# Side-chain recognition between a nanobody and a DUF3024 protein

The target is a DUF3024 domain-containing protein from Alteromonadales.

Target sequence: MKITNVVKDSVNQEASDLINNTLKPRYIKHEIENNFSNQLFDISLKWRGSSLYFLAKYNCVAENAISPTFESKFARLVFVGDNRFNLSYMRHTDKWFELHSGLSSKECFKAIEAQPYFVV

Starting nanobody, numbered sequentially and not by an antibody scheme: EVQLVESGGGLVKPGGSLRLSCAASGFTLSTSVMAWFRQAPGKEREFVSAIYRGGDTDYADSVKGRFTISRDNAKNSLYLQMNSLRAEDTAVYYCARSGGGFGGVRERFFTYWGQGTLVTVSS

Modelled complex:
Amino acid sequence: MKITNVVKDSVNQEASDLINNTLKPRYIKHEIENNFSNQLFDISLKWRGSSLYFLAKYNCVAENAISPTFESKFARLVFVGDNRFNLSYMRHTDKWFELHSGLSSKECFKAIEAQPYFVV
Amino acid sequence: EVQLVESGGGLVKPGGSLRLSCAASGFTLSTSVMAWFRQAPGKEREFVSAIYRGGDTDYADSVKGRFTISRDNAKNSLYLQMNSLRAEDTAVYYCARSGGGFGGVRERFFTYWGQGTLVTVSS
């Protein structure tokens, strides 16, 4: 199902508001914690077709890390028509698991904020 | 000081059962996502099961239906009930506490580990 640009822009703005007003302030720390092996420094969005992805970006603290940073996709919204989305999280298998089907964008973002599958 | 101490490993016949325990100290267990991982000889450490702060659980496909994760908040302890054990379940089992992260229950997001308890499933 193809998402219109009007719906895409609206959803993108709601997702950006969640990131900027809630997720970043809550989870990006200003101080260095020696007990935390990887440090979150950004949360961003990526569209691919009619799917919206949430990405977390980390600085690697391991001495022998191949790359100084890595990304972790943690939520995916797939448009299914009628302003409805299927919401997935990334399972331990590195595969998406559909957690909820047929949600509004607001319901998806409430779940991303509140439900334990997205932040451990 | 955060400590995780596993116990309950041992030798068991195929089809048997074991219950692993993990005593936590230095933090309140229910405030963290807790997990069991295992490492078989010559293999990478792999996810077994997790329990989230709210009590929801997740399992590796290979153990789903046979293993049950639980916790006792009064005893600050995590458990893994293992039923219908198979030879491929032979491994050192680790209790682990999440340090936080987006992207689900992945080894890279766990910062505290016990020393492990050996489970051997053999005739």

Every statement about binding rests on a prediction, with structures and outcomes alike computed rather than measured.

## 1. Y52F, Y59T, G100D and F102W

The first candidate combines Y52F and Y59T in CDR2 with G100D and F102W in CDR3, and is predicted to diminish binding sharply. No reliable complex emerges, so only the old contacts offer clues. Binder F102 sits among target Y27, L40, I43, A56, F74 and V119, a hydrophobic pocket that tryptophan may overfill, while G100D adds a charge near target V120. No single mutation can be blamed, and the starting sequence remains the working design.

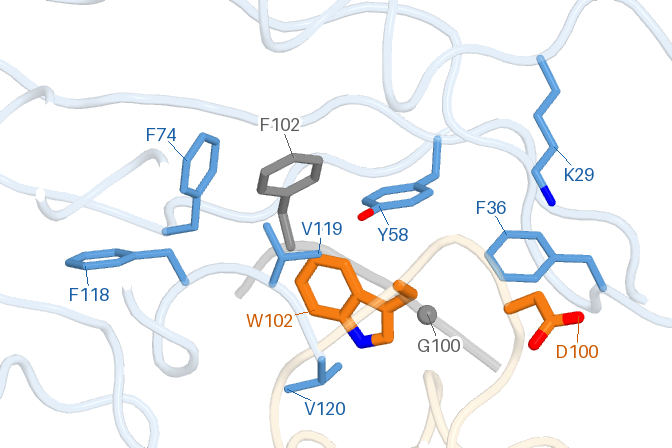
F102W and G100D are laid onto the earlier pose near target Y58, F74 and V120, with old side chains gray, new ones orange and target residues blue. Dashes in these pictures mark polar contacts in a single prediction; only those that persist from model to model count as bonds in the text.

## 2. T31S, Y52F, G101V and F109A

Together, T31S in CDR1, Y52F in CDR2, and G101V and F109A in CDR3 are predicted to diminish binding. Binder position 31 has no lasting contact in either form, and F52 still rests on target P116 and Y117. Binder V101 keeps the backbone hydrogen bond to target V120 and adds contact with target Y58.

The losses lie elsewhere. Binder F109 lies against target Y58 and V120, whereas alanine only grazes V120, and the backbone bond from binder G103 to target F118 disappears. Removing the ring is a plausible cause, though it is not tested alone. None of the four is kept.

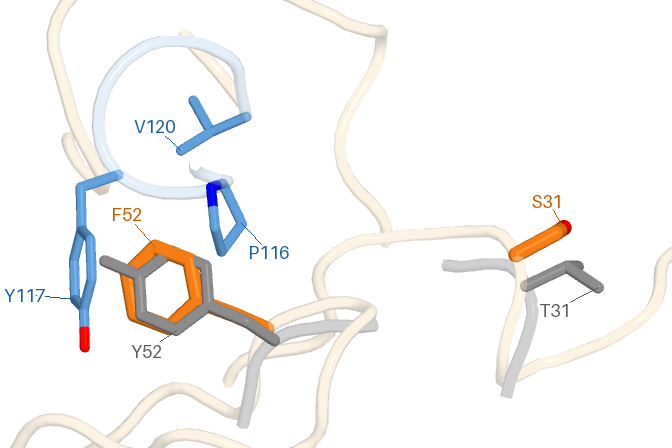
Y52F and T31S are shown with target P116, Y117 and V120.

## 3. F102I

The CDR3 mutation F102I leaves predicted binding about the same. Isoleucine retains target Y27, L40 and F74 and reaches L23, but gives up I43, A56 and V119. Its backbone still bonds to target Y58, though no longer to S72, and binder D56 and S98 also lose hydrogen bonds. The pocket apparently accepts an aliphatic side chain in place of a ring. The working design keeps F102.

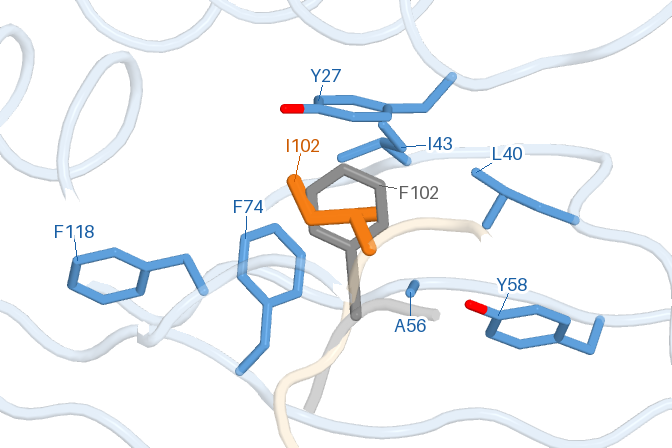
F102I is shown among target Y27, L40, I43, Y58 and F74.

## 4. F109W

A steep drop in binding is predicted for F109W, also in CDR3. Phenylalanine contacts target Y58 and V120, but the tryptophan candidate cannot be placed with confidence. Since both residues are aromatic, the likely difficulty is the size or shape of the indole. F109 stays.

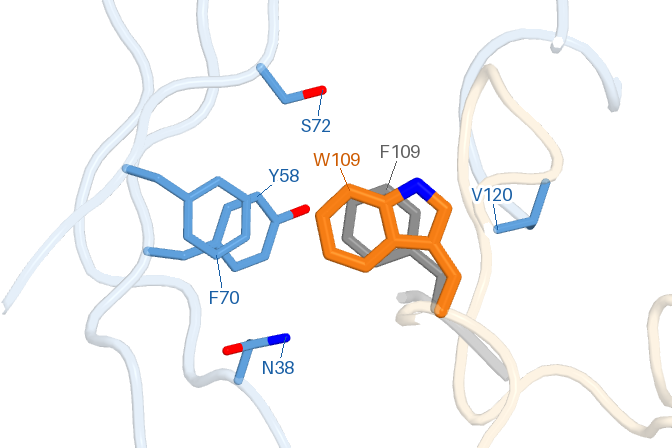
F109W is superimposed on the earlier pose beside target Y58, F70 and V120.

## 5. Y52I

In CDR2, Y52I is predicted to diminish binding greatly. The tyrosine lies against target P116 and Y117, and isoleucine yields no dependable complex. Phenylalanine preserves both contacts in candidate 2, which suggests that this helical patch needs a flat ring more than a hydroxyl. Aromatic faces generally stack well on proline, as a branched side chain cannot. Y52 is retained.

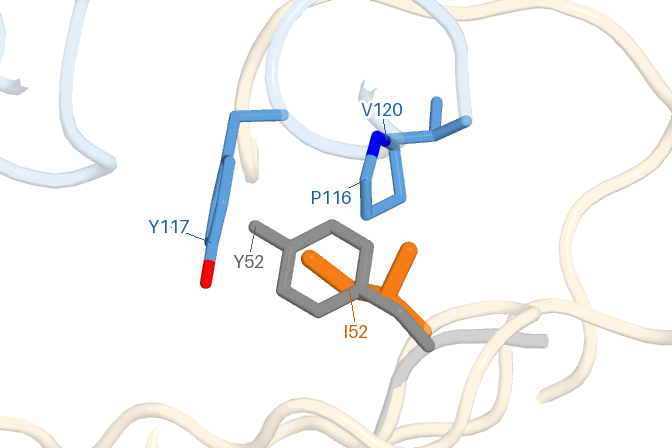
Y52I is overlaid on the earlier pose with target P116, Y117 and V120.

## 6. D58E

Lengthening a CDR2 side chain with D58E is predicted to boost binding. Aspartate forms a salt bridge with target R91. Glutamate preserves it, adds hydrogen bonds to target Y89 and H92, and leans against H92. The extra methylene probably carries the same charge within reach of more partners. E58 enters the working design.

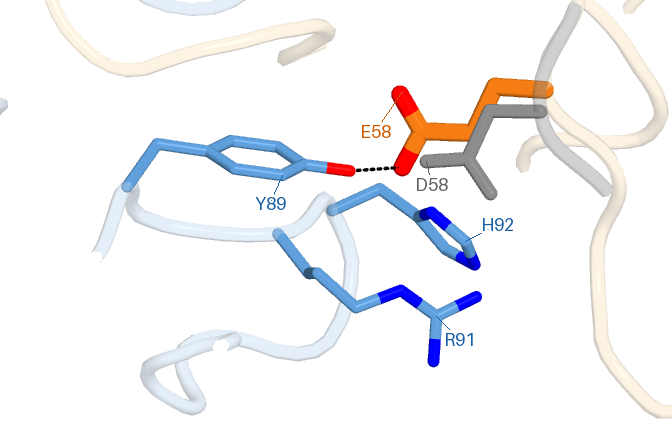
D58E is shown with target Y89, R91 and H92.

## 7. S98W

This candidate carries S98W in CDR3, which is predicted to diminish binding severely. Serine nestles against target V120 and hydrogen-bonds to its backbone, while tryptophan gives no trustworthy arrangement. The mutation removes the hydroxyl and probably crowds V120, the target's last residue. The working design keeps serine.

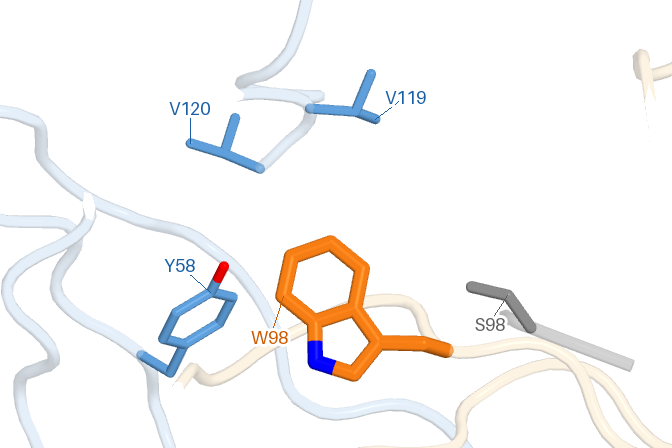
S98W appears beside target Y58, V119 and V120.

## 8. S32Y, D56V, F102L and V105L

A boost in binding is predicted when S32Y in CDR1 and D56V in CDR2 join F102L and V105L in CDR3. Binder Y32 brushes target E33, where serine has no stable contact. V56 gives up aspartate's hydrogen bond to target Y117 but covers both P116 and Y117, a reasonable match of nonpolar surfaces. L102 occupies the target pocket at Y27, I43 and F74 and keeps the backbone bond to Y58. Position 105 remains peripheral.

Elsewhere, binder R97 gains a salt bridge to target E33, G100 a backbone bond to target V120, and R106 a hydrogen bond to target S72. The benefit may therefore be partly indirect, and this comparison cannot divide the credit. All four mutations are carried forward.

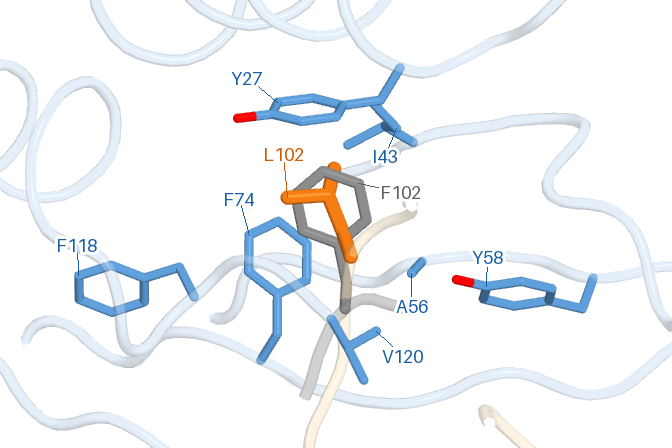
F102L is shown among target Y27, I43, Y58 and F74.

## 9. V33T, E58H, S98F and G100Q

Changing all three loops with V33T, E58H, S98F and G100Q is predicted to diminish binding drastically. In the working design, binder V33, S98 and G100 all meet target V120, and E58 pairs with target R91. The candidate has no credible bound structure. Crowding around V120 and loss of the negative charge are both reasonable explanations, and the set is dropped.

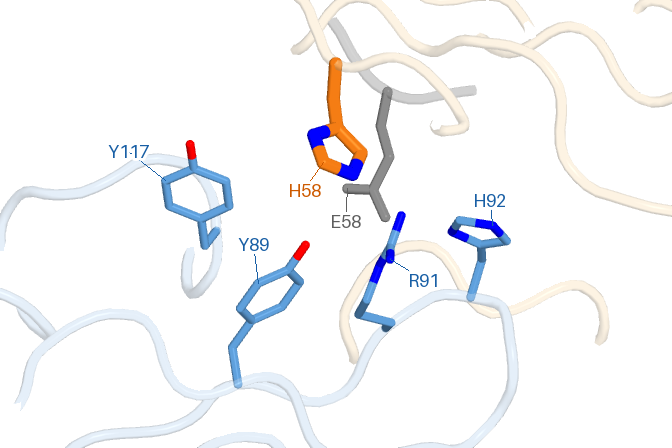
E58H is shown with target Y89, R91, H92 and Y117.

## 10. F109L

With F109L in CDR3, predicted binding is essentially unchanged. Phenylalanine now touches target Y58, F70, S72 and V120, and leucine keeps all but S72. Binder R108 gains a backbone bond to target N38, while binder K64 approaches the like-charged target R91. Set beside the alanine and tryptophan candidates, this suggests that position 109 needs a hydrophobic group of intermediate size. The working design retains F109.

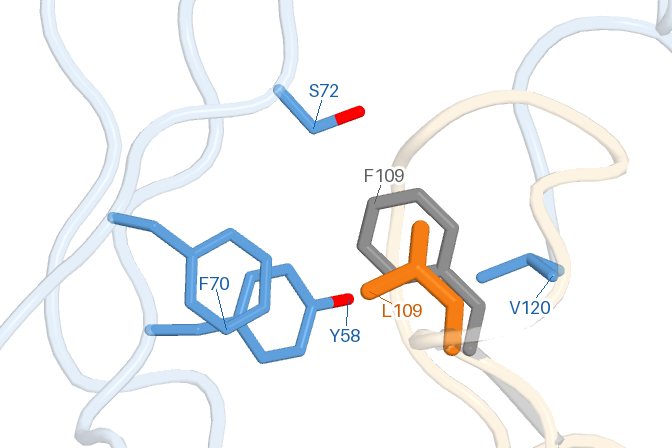
F109L appears with target Y58, F70, S72 and V120.

## 11. Y52F, Y59H, L102V and G103W

Y52F and Y59H in CDR2, combined with L102V and G103W in CDR3, are predicted to diminish binding greatly. The new contacts cannot be modelled reliably. In the working design, G103 bonds backbone to backbone with target F118, a close approach that tryptophan could obstruct. Valine may also underfill the pocket at position 102, and Y59H could disturb a backbone bond to target H92. These possibilities remain unseparated, and nothing is adopted.

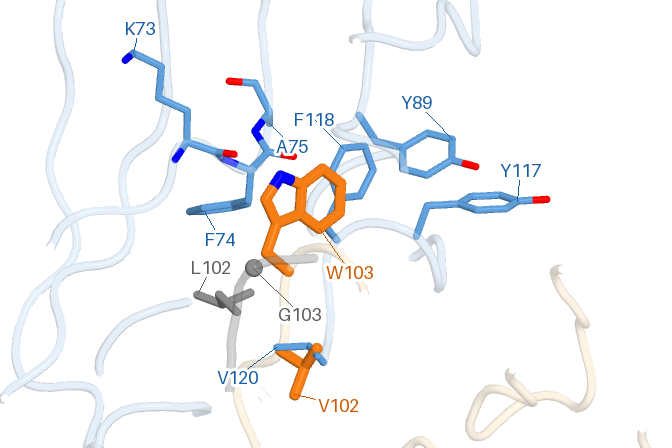
L102V and G103W are laid onto the earlier pose near target F74, Y89, Y117 and F118.

## 12. R97W, L102V, L105Q and F110V

Predicted binding falls steeply with the CDR3 mutations R97W, L102V, L105Q and F110V. R97W removes the charge that pairs with target E33, L102V shortens the pocket residue, and F110V takes away a ring that rests on target V120. Binder L105 only skims target H92, so its replacement seems a less likely cause. Without a convincing complex these remain inferences, and the working design stands.

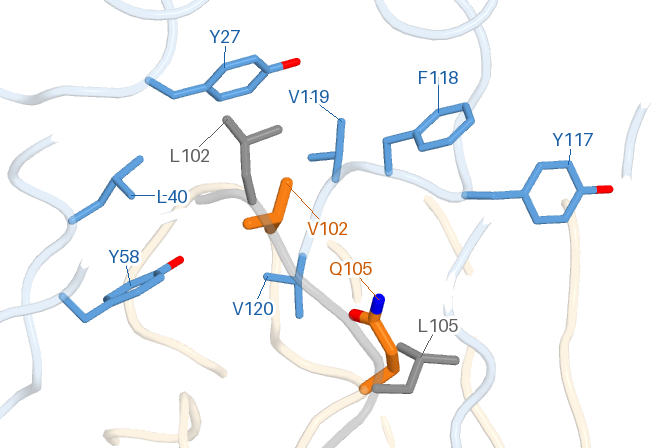
L102V and L105Q are placed on the earlier pose with target Y27, L40, Y58 and F118.

## 13. Y59S and R97G

Pairing Y59S in CDR2 with R97G in CDR3 is predicted to diminish binding sharply. Binder S59 loses the backbone bond to target H92, and G97 cannot form the salt bridge to target E33. Binder Y112 also loses its hold on target E33, N34 and F36, suggesting that this whole stretch of target loop disengages.

New hydrogen bonds from binder R53 to target V120 and from binder R108 to target N38 evidently do not compensate, and binder K64 again nears target R91. Neither mutation is kept.

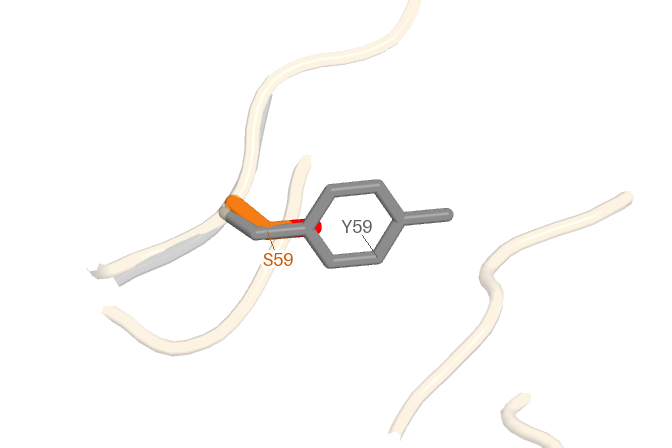
Y59S is shown with no target residue close enough to be drawn.

## 14. R108L and T111H

The CDR3 mutations R108L and T111H are predicted to boost binding. Leucine maintains arginine's contact with target F70, a suitable partner for a nonpolar side chain, and its backbone gains a hydrogen bond to target N38. Histidine rests on target S37 as threonine does, but adds a bond from its own backbone to S37 and another to the backbone of N38. The pair appears to fit this target loop more closely, although neither is tested alone. Both join the working design.

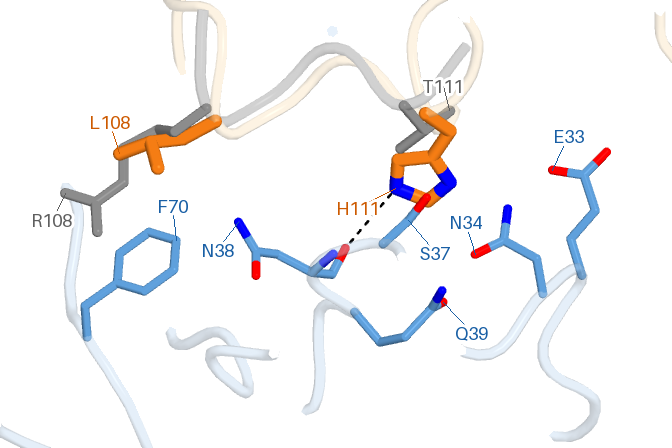
T111H and R108L are shown with target S37, N38, Q39 and F70.

## 15. Y32S

Returning CDR1 to its starting sequence with Y32S is predicted to diminish binding. Tyrosine makes only glancing contact with target E33, and serine makes none that persists. Yet binder R97 loses its salt bridge to E33, and binder S98 and G100 lose their bonds to the backbone of target V120. Binder R53 and H111 gain hydrogen bonds without making up the difference.

The R97 and G100 interactions appear when Y32 arrives in candidate 8, so the ring may help position CDR3. Y32 stays.

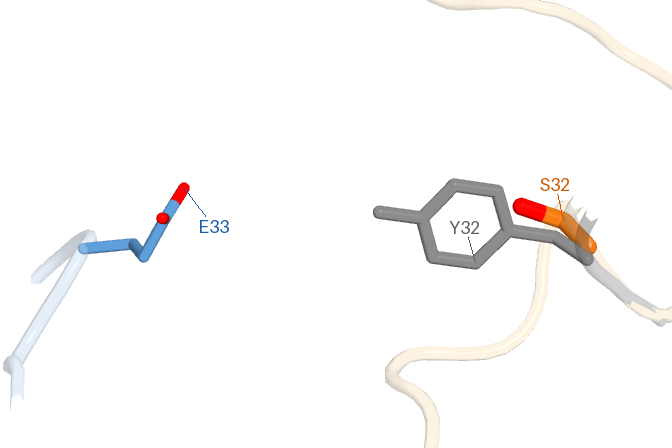
Y32S is shown near target E33.

## 16. R97N and L108H

R97N and L108H, both in CDR3, are predicted to diminish binding severely. Asparagine lacks the charge that pairs with target E33, and histidine brings a more polar group to the contact with target F70. No reliable structure shows which matters more. Every candidate that replaces R97 fares far worse, although each also carries other mutations. The working design is unchanged.

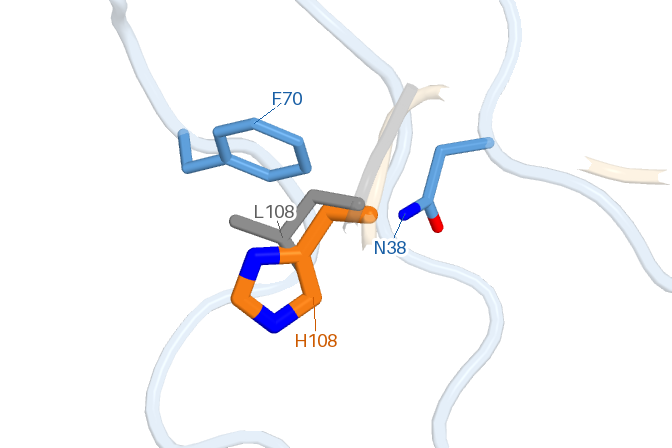
L108H is overlaid on the earlier pose beside target N38 and F70.

## What the target asks of a binder

The best design overall is candidate 14, which carries S32Y, D56V, D58E, F102L, V105L, R108L and T111H. It is predicted to bind far better than the start, with a confidently modelled interface.

Final sequence: EVQLVESGGGLVKPGGSLRLSCAASGFTLSTYVMAWFRQAPGKEREFVSAIYRGGVTEYADSVKGRFTISRDNAKNSLYLQMNSLRAEDTAVYYCARSGGGLGGLRELFFHYWGQGTLVTVSS

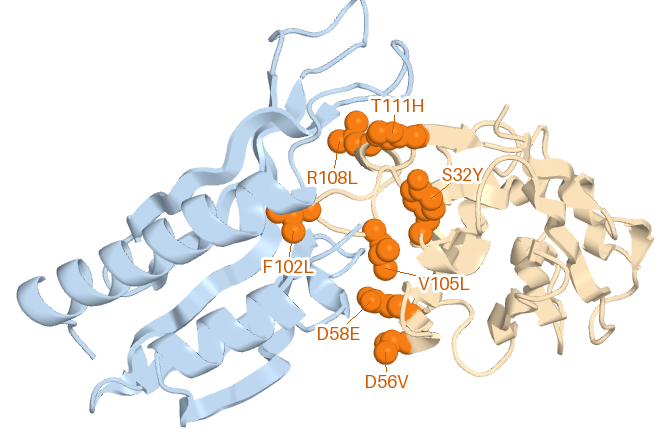
The whole final complex shows the target in pale blue, the binder in pale orange and the side chains that differ from the start as orange spheres.

The predictions favor a CDR3 that closely follows the target's C-terminal residues. Small binder residues S98, G100, G101 and G103 hydrogen-bond to the backbone at target V120 or F118, while binder V33, F109 and F110 surround V120. Position 102 fills the pocket at target Y27 and F74 with leucine, isoleucine or phenylalanine, and position 109 accepts phenylalanine or leucine. An aromatic ring at 52, accompanied by valine at 56, covers target P116 and Y117.

Around this core, the models favor complementary charges: glutamate over aspartate at binder position 58 for target R91, and arginine at 97 for target E33, apparently supported by binder Y32. Binder D61 and R106 form further salt bridges, with target R91 and D94, but are never varied. Binder L108, H111 and Y112 engage the target loop from E33 to N38.

The predictions argue most directly against tryptophan at 98 or 109, isoleucine at 52 and serine at 32. With less certainty, because those mutations come in groups, they also disfavor enlarging the contacting CDR3 glycines, shrinking 102 to valine or 109 to alanine, replacing Y59, and removing the charge at 58 or 97.